User: A proline in a loop, with a leucine-rich stretch of strand in the same site, marks this surface of a winged helix-turn-helix domain-containing protein from Candidatus Borrarchaeum sp.

The target is MAAVEEIDVSREFRPITVEKKIPPSARVVYDLLKKNGPLTAKDILRQCNLAPRTVRYALKKLLDGELIRRLPNLSDMRQNIYLLREVN

The starting minibinder is SSSSEEEFAAVPFTPEILEQYLKAGEKYALSGIHLAHLQGKSAREVVAMASTPELREKLKRMVEQALKEVDPKDEDLVRFIRELLALLQ

The predicted pose of the binder on its target:
């Protein structure tokens, strides 16, 4: 009986990847969302010293990494709201 | 990603999502309440998500702010907000 135990490794590593795999700018944005809850890109720009291109890059990295979610702002559909991805 | 309905369906309204909105204080109050409504949550379900007295008080303030911001012509949403307020009294 040859049991290969590859199956569980991926599930155990998800919580750690935030610290190891995102650029410093994405870390700044992530921490803002953790502290303040939902924010638009405009809110993020007002609360940190990052350039608009850097904020867009940070948000892309966080979205691609499945660390945050994007929702329409239902009070102003021209803007998106960003928030931490729920953990279950 | 061209449809806003698909984005709404991808983000369920859970206690964790509510708690994030409550951290923002009253800033996105209407948007958070509206999301709960569009996701089909009842007022009782939303209030039940506020599991501590502190969260319940924050939710009450959020709902009060949403009532100030809501378009009065959106009668279904106004009714939902008022149901929330009634449960939070």
């Amino acid at each position: 009986m040859a049991a290969v135990e590859e199956i569980d490794v991926s599930r155990e590593f998800r919580p750690i990847t935030v610290e190891k795999k995102i650029p410093p700018s994405a870390r700044v944005v992530y921490d803002l969302l953790k502290k303040n809850g939902p924010l638009t890109a405009k809110d993020i720009l007002r609360q940190c010293n990052l350039a608009p291109r850097t904020v867009r890059y940070a948000l892309k990295k966080l979205l691609d990494g499945e660390l945050i979610r994007r929702l329409p702002n239902l009070s102003d559909m021209r803007q998106n709201i960003y928030l931490l991805r729920e953990v279950n | 990603s061209s449809s806003s309905e698909e984005e709404f369906a991808a983000v369920p309204f859970t206690p964790e999502i509510l708690e994030q909105y409550l951290k923002a204080g009253e800033k996105y109050a209407l948007s958070g309440i509206h999301l709960a409504h569009l996701q089909g949550k009842s007022a009782r379900e939303v209030v039940a998500m506020a599991s501590t007295p502190e969260l319940r008080e924050k939710l009450k303030r959020m709902v009060e702010q949403a009532l100030k911001e809501v378009d009065p012509k959106d009668e279904d949403l106004v009714r939902f907000i008022r149901e929330l307020l009634a449960l939070l009294q």

How do they meet?

Reply: The structures are computed, not measured, as is every verdict on whether binding rises, falls or holds. The binder's first helix lies along target Arg69 to Leu74, its second covers Pro38 and Leu83, and its third reaches Leu74. Each step is compared with the reference, the best design so far. Substitutions are always in the binder, and three-letter names belong to the target unless marked otherwise.

User: What comes of glutamate 7 to glutamine, valine 11 to isoleucine, glutamate 16 to aspartate and lysine 27 to glutamate?

Reply: Glutamate 7 and lysine 27 form salt bridges with Arg70 and Asp43, valine 11 rests on Arg69 and Leu71, and glutamate 16 grazes Glu86. Predicted binding is reduced, and no reliable pose emerges. Giving up both charge pairs may contribute.

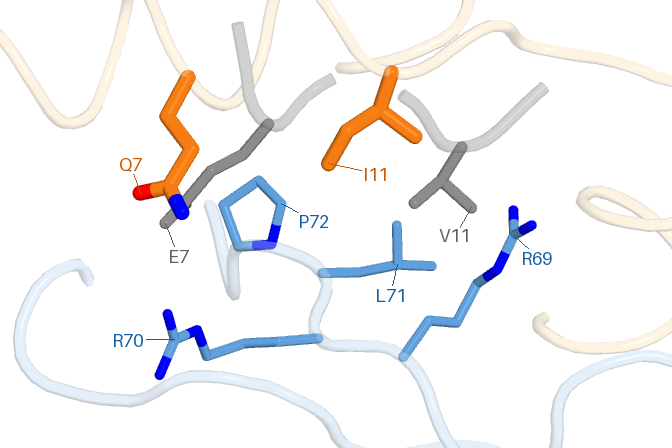
Valine 11 to isoleucine and glutamate 7 to glutamine near Arg69, Arg70 and Leu71, with old side chains gray, new ones orange and target residues blue. Dashes in these pictures mark polar contacts in a single prediction; the text counts only contacts that most of the models share.

User: And tyrosine 21 to phenylalanine alone?

Reply: This second-helix tyrosine sits against Pro38. The variant is a better predicted binder and becomes the reference. Phenylalanine keeps Pro38 and adds Leu71 and Leu83, probably because a ring without a hydroxyl suits this nonpolar patch.

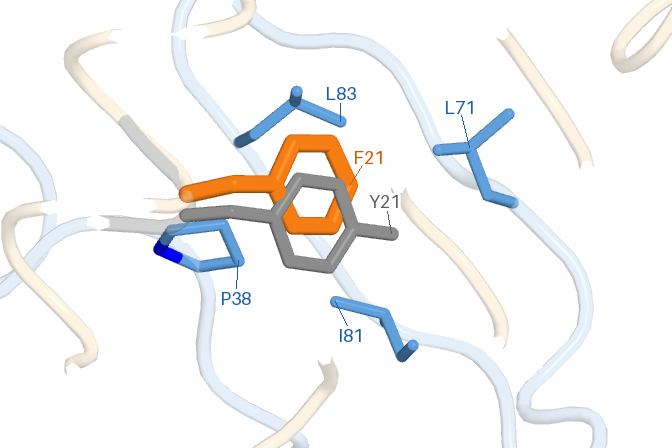
Tyrosine 21 to phenylalanine among Pro38, Leu71, Ile81 and Leu83.

User: How about glutamate 7 to aspartate, phenylalanine 21 to valine, alanine 24 to isoleucine and serine 31 to alanine?

Reply: Besides the Arg70 bridge and the ring's contacts, this involves alanine 24, which brushes Asn36 and Pro38, and serine 31, hydrogen-bonded to the Pro72 and Leu74 backbone. Computed binding goes down sharply, leaving the pose uncertain. Losing the ring and the hydroxyl could both matter.

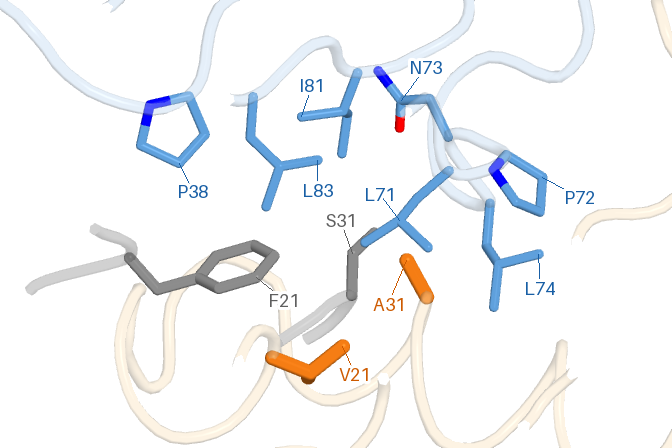
Serine 31 to alanine and phenylalanine 21 to valine near Pro38, Pro72, Leu74 and Leu83.

User: What about valine 11 to leucine, leucine 30 to isoleucine, leucine 35 to valine and glutamate 69 to proline?

Reply: Valine 11 and leucine 35 touch Leu71, leucine 30 touches Leu74, and glutamate 69 hydrogen-bonds to Ser75. The predicted effect is strongly negative, with no dependable placement. Proline may disturb the fifth helix, although three packing residues also change shape.

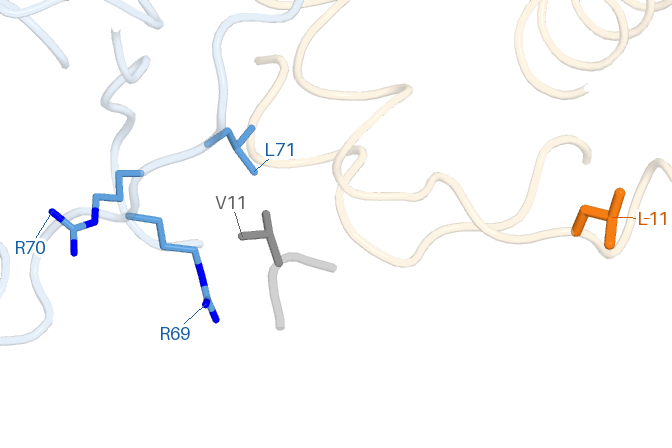
Valine 11 to leucine, overlaid on the reference pose, beside Arg69 and Leu71.

User: Suppose we take valine 11 to glutamate, alanine 24 to tryptophan and leucine 35 to phenylalanine?

Reply: The valine and leucine share Leu71, while the alanine lies at the edge of Asn36 and Pro38. This is a much poorer predicted binder, and its position is unresolved. Crowding by the rings or a charge against Leu71 could be responsible.

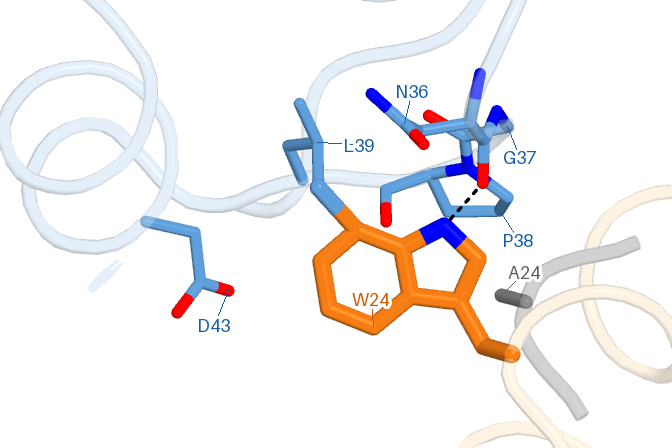
Alanine 24 to tryptophan near Asn36, Gly37 and Pro38.

User: And just valine 11 to aspartate?

Reply: The valine, in the loop after the first helix, contacts Arg69 and Leu71. The substitution is predicted to impair binding severely, and no convincing complex forms. Despite the nearby arginines, this spot seems to favor nonpolar packing over an acid.

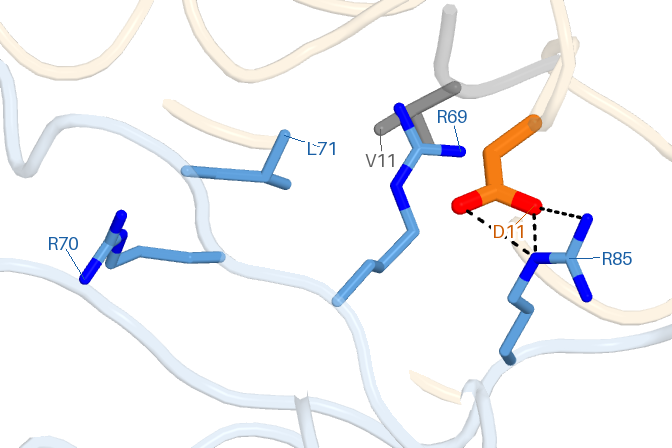
Valine 11 to aspartate beside Arg69, Arg70 and Leu71.

User: What follows from phenylalanine 8 to tyrosine, histidine 37 to leucine and arginine 44 to glutamate?

Reply: Only the phenylalanine steadily touches the target, at Leu71 and Pro72. Predicted binding is improved, and all three carry forward. Tyrosine adds Leu74 and a hydrogen bond to the Pro72 backbone, which binder Ser31 gives up. That is a plausible cause, though the other two substitutions could act through the fold.

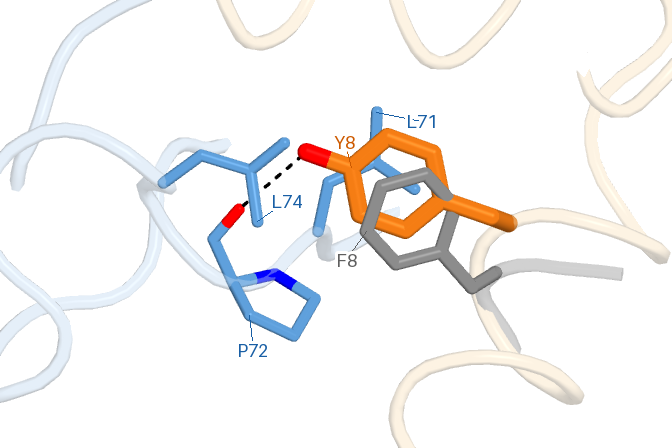
Phenylalanine 8 to tyrosine against Leu71, Pro72 and Leu74.

User: How do isoleucine 17 to leucine, glutamine 20 to tryptophan and tyrosine 28 to isoleucine fare?

Reply: Isoleucine 17 lies on Leu83 and Glu86. Glutamine 20 touches Pro38 and bonds to the Leu84 backbone. Tyrosine 28 spans Pro38, Thr40, Asn73 and Ile81 and bonds to Asp43. Computed binding goes down steeply, without a trustworthy pose. Tryptophan may be too bulky to replace the glutamine.

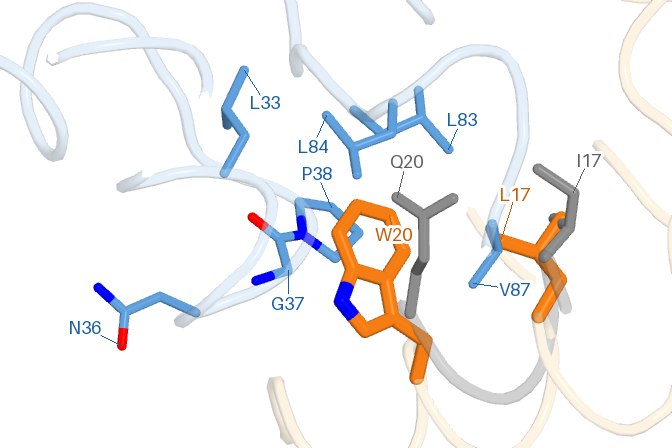
Glutamine 20 to tryptophan and isoleucine 17 to leucine near Pro38, Leu83 and Leu84.

User: And glutamine 20 to asparagine, phenylalanine 21 to valine, alanine 24 to glycine and glutamate 69 to aspartate?

Reply: The first three surround Pro38, with the ring now also on Ile81 and Leu83, and the glutamate bonds to Ser75. The predicted effect is heavily negative, and the docking is unclear. Every side chain shrinks, so lost reach is a reasonable guess.

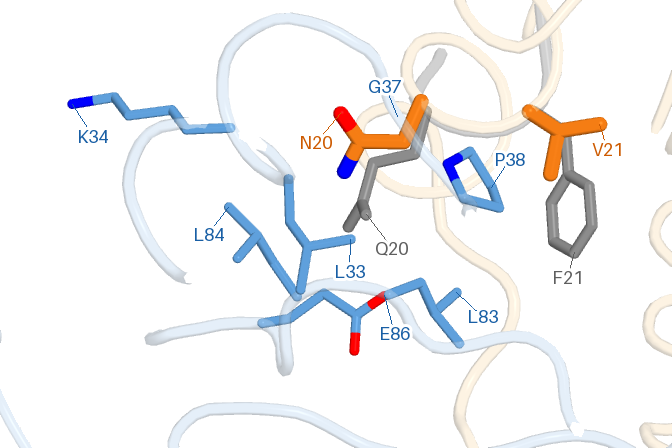
Glutamine 20 to asparagine and phenylalanine 21 to valine near Pro38, Leu83 and Leu84.

User: What happens with alanine 10 to glutamate, glutamate 16 to histidine and serine 31 to methionine?

Reply: Alanine 10 bonds to Arg69 through its backbone, glutamate 16 sits near the like-charged Glu86, and serine 31 bonds to the Leu74 backbone. Predicted binding is greatly reduced. Histidine meets Glu86 and the Arg85 backbone, and methionine meets Asn73 and Ile81. However, the hydrogen bonds at binder positions 10 and 31 disappear, which may outweigh those gains.

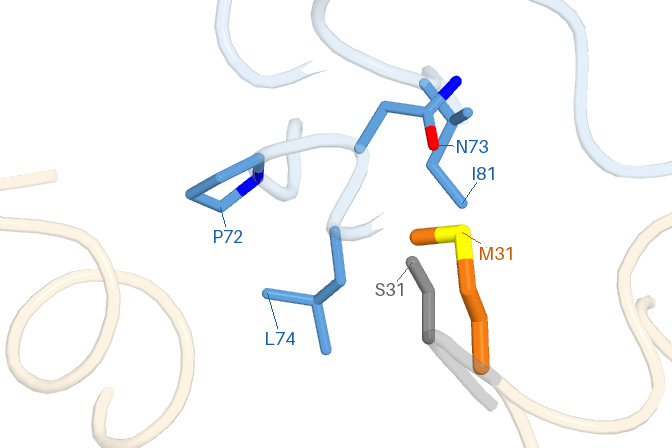
Serine 31 to methionine near Asn73, Leu74 and Ile81.

User: How about lysine 27 to aspartate, tyrosine 28 to lysine and serine 31 to phenylalanine?

Reply: The lysine and tyrosine both engage Asp43, and the serine holds the Leu74 backbone. The result is a far poorer predicted binder. The new lysine bridges to Asp43, but the aspartate puts a like charge beside it. The new ring reaches Leu71, Asn73 and Ile81, perhaps displacing binder Phe21, which loses Ile81 and Leu83.

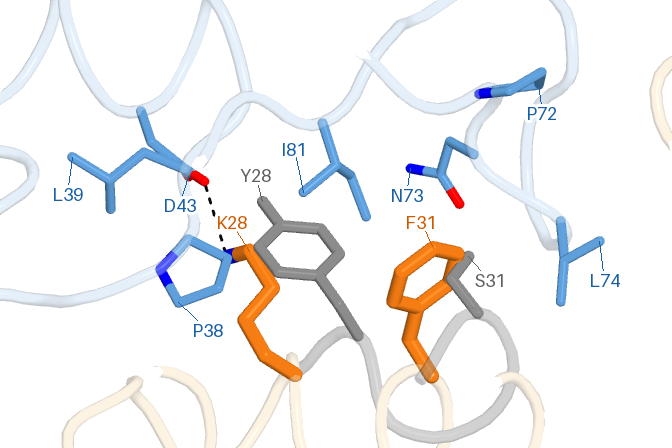
Tyrosine 28 to lysine and serine 31 to phenylalanine near Asp43, Asn73 and Ile81.

User: And tyrosine 8 to phenylalanine, isoleucine 17 to valine and tyrosine 28 to valine?

Reply: These residues contact Pro72, Leu83 and Asp43 respectively, among others. The set is predicted to impair binding substantially. Hydrogen bonds to Pro72 and Asp43 vanish, valine 17 misses Leu83, and binder Phe21 leaves Ile81 and Leu83. Thinner packing there may be the cost.

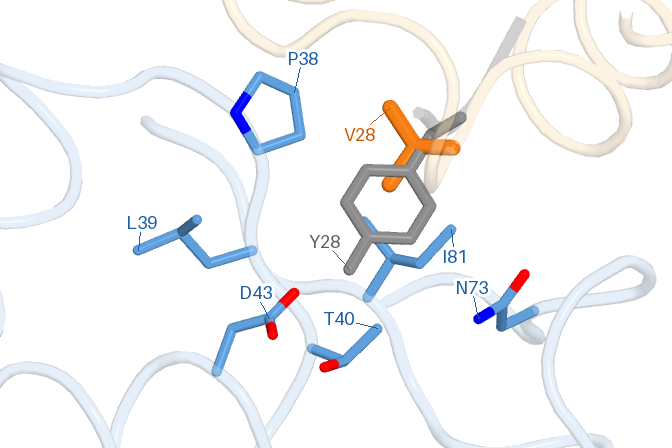
Tyrosine 28 to valine near Pro38, Asp43 and Ile81.

User: What of isoleucine 17 to lysine, phenylalanine 21 to alanine and alanine 24 to glycine?

Reply: The first two cover Leu83, while the alanine skims Asn36 and Pro38. Computed binding goes down a long way, and the binder cannot be placed with confidence. The second helix probably loses too much of its nonpolar face.

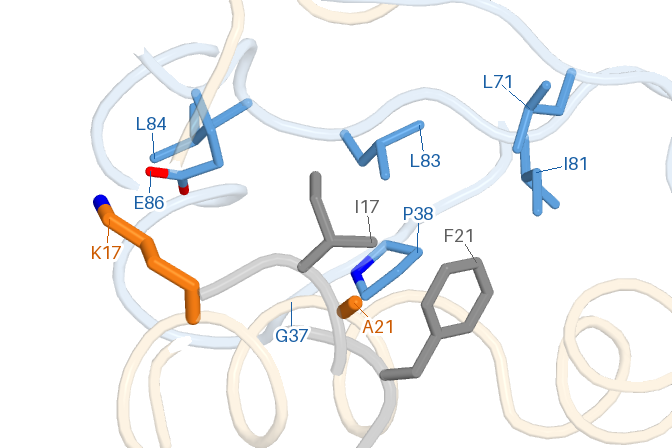
Phenylalanine 21 to alanine and isoleucine 17 to lysine, overlaid on the reference pose, near Pro38 and Leu83.

User: Then tyrosine 8 to tryptophan, isoleucine 17 to asparagine and tyrosine 28 to methionine?

Reply: Tyrosine 8 lies across Leu71, Pro72 and Leu74, the isoleucine on Leu83 and Glu86, and tyrosine 28 reaches from Pro38 to Asp43. Predicted binding is markedly reduced. Tryptophan keeps the Pro72 bond and adds Ile81, methionine retains only Pro38 and Ile81, and asparagine hardly reaches Leu83. Weaker cover of that leucine may again matter.

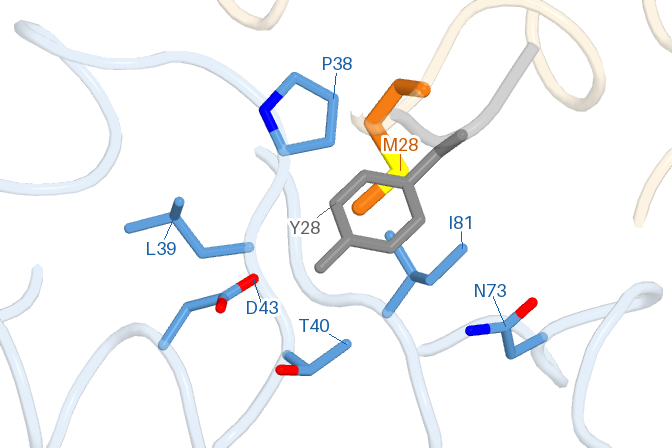
Tyrosine 28 to methionine near Pro38, Asp43 and Ile81.

User: What about serine 4 to valine, alanine 10 to lysine, tyrosine 28 to glutamate and lysine 60 to arginine?

Reply: Serine 4 grazes Pro72, alanine 10 bonds to Arg69, tyrosine 28 has its broad contacts, and lysine 60 has no lasting ones. The predicted effect is positive, making this the reference. Valine settles on Pro72, and lysine 10 keeps the backbone bond. Glutamate bonds to Asn73 and touches Ile81, yet lies near the like-charged Asp43, and binder Glu7 loses its Arg70 bridge. These mixed contacts do not clearly explain the gain.

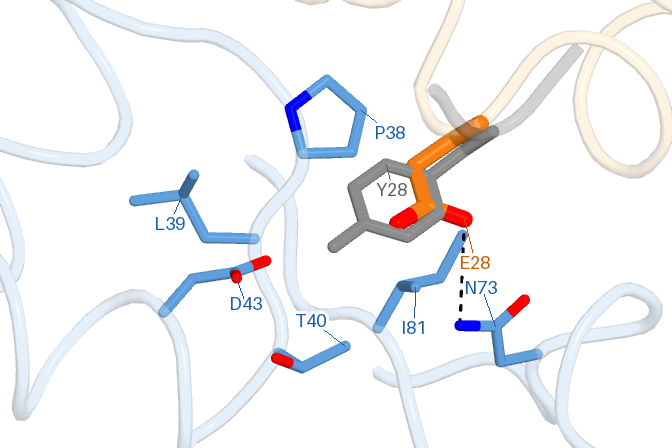
Tyrosine 28 to glutamate near Asp43, Asn73 and Ile81.

User: And phenylalanine 21 to valine by itself?

Reply: The ring rests on Pro38, Ile81 and Leu83. This single substitution is predicted to impair binding drastically, and no firm pose remains. Valine is presumably too short to span the patch, which could also account for the earlier steps containing it.

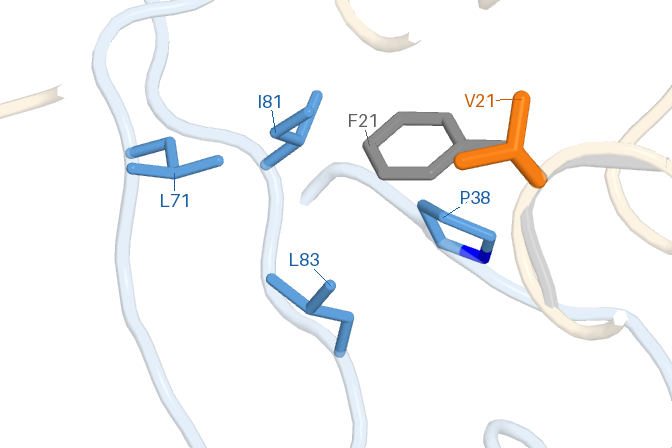
Phenylalanine 21 to valine, overlaid on the reference pose, among Pro38, Ile81 and Leu83.

User: How do glutamate 16 to alanine, glutamate 28 to proline and leucine 38 to valine turn out?

Reply: Glutamate 16 bonds to the Val87 backbone, glutamate 28 touches Asn73 and Ile81 near Asp43, and leucine 38 makes no steady contact. Computed binding goes up, and all three are kept. Proline meets Pro38, as does binder Gln20 again, while the alanine and valine make no stable contact. Removing an acid beside Asp43 and stiffening the loop may help, though neither is tested alone.

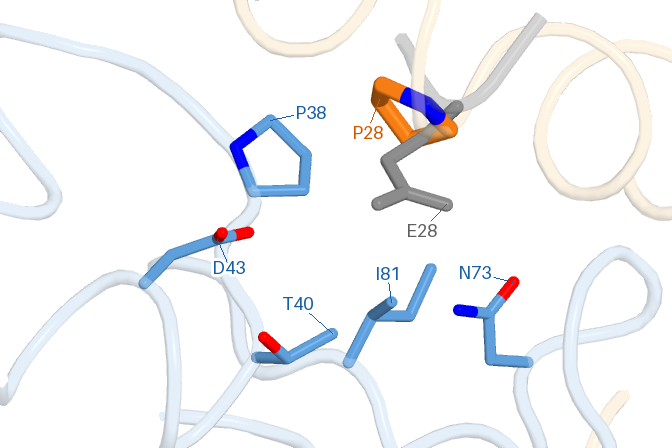
Glutamate 28 to proline near Pro38, Asp43 and Ile81.

User: Which design is best overall, and what does this target want?

Reply: That last reference is best, a far better predicted binder than the start, with a confidently modelled interface.

Its sequence is SSSVEEEYAKVPFTPAILEQFLKAGEKPALSGIHLALVQGKSAEEVVAMASTPELREKLRRMVEQALKEVDPKDEDLVRFIRELLALLQ

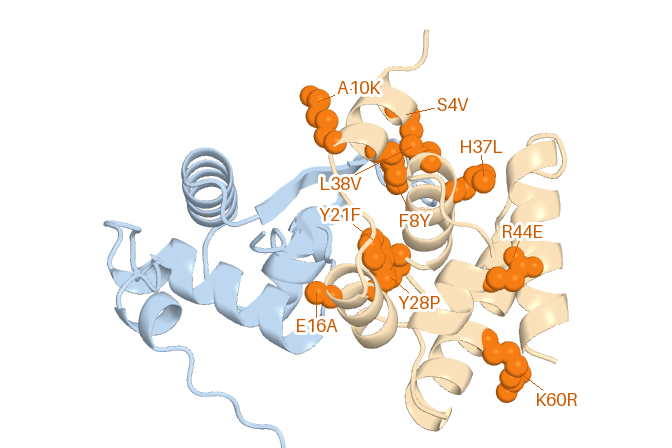
The final complex, with the target pale blue, the binder pale orange and side chains that differ from the start as orange spheres.

The predictions most clearly favor phenylalanine at binder position 21, over Pro38, Ile81 and Leu83, and a nonpolar residue at 11, against Arg69 and Leu71. Valine is the only residue at 11 found in the favored designs.

Evidence from combined substitutions also favors isoleucine 17 on Leu83, valine 4 and tyrosine 8 at Pro72, and a small alanine at 24. Glutamine 20 and serine 31 supply hydrogen bonds to the target backbone, and lysine 27 pairs with Asp43. Position 28 needs no aromatic ring, since glutamate and proline both appear in improved designs.

The predictions argue against shrinking the ring at 21 or putting an acid at 11 and, less certainly, against bulk at 31 or a smaller or polar residue at 17.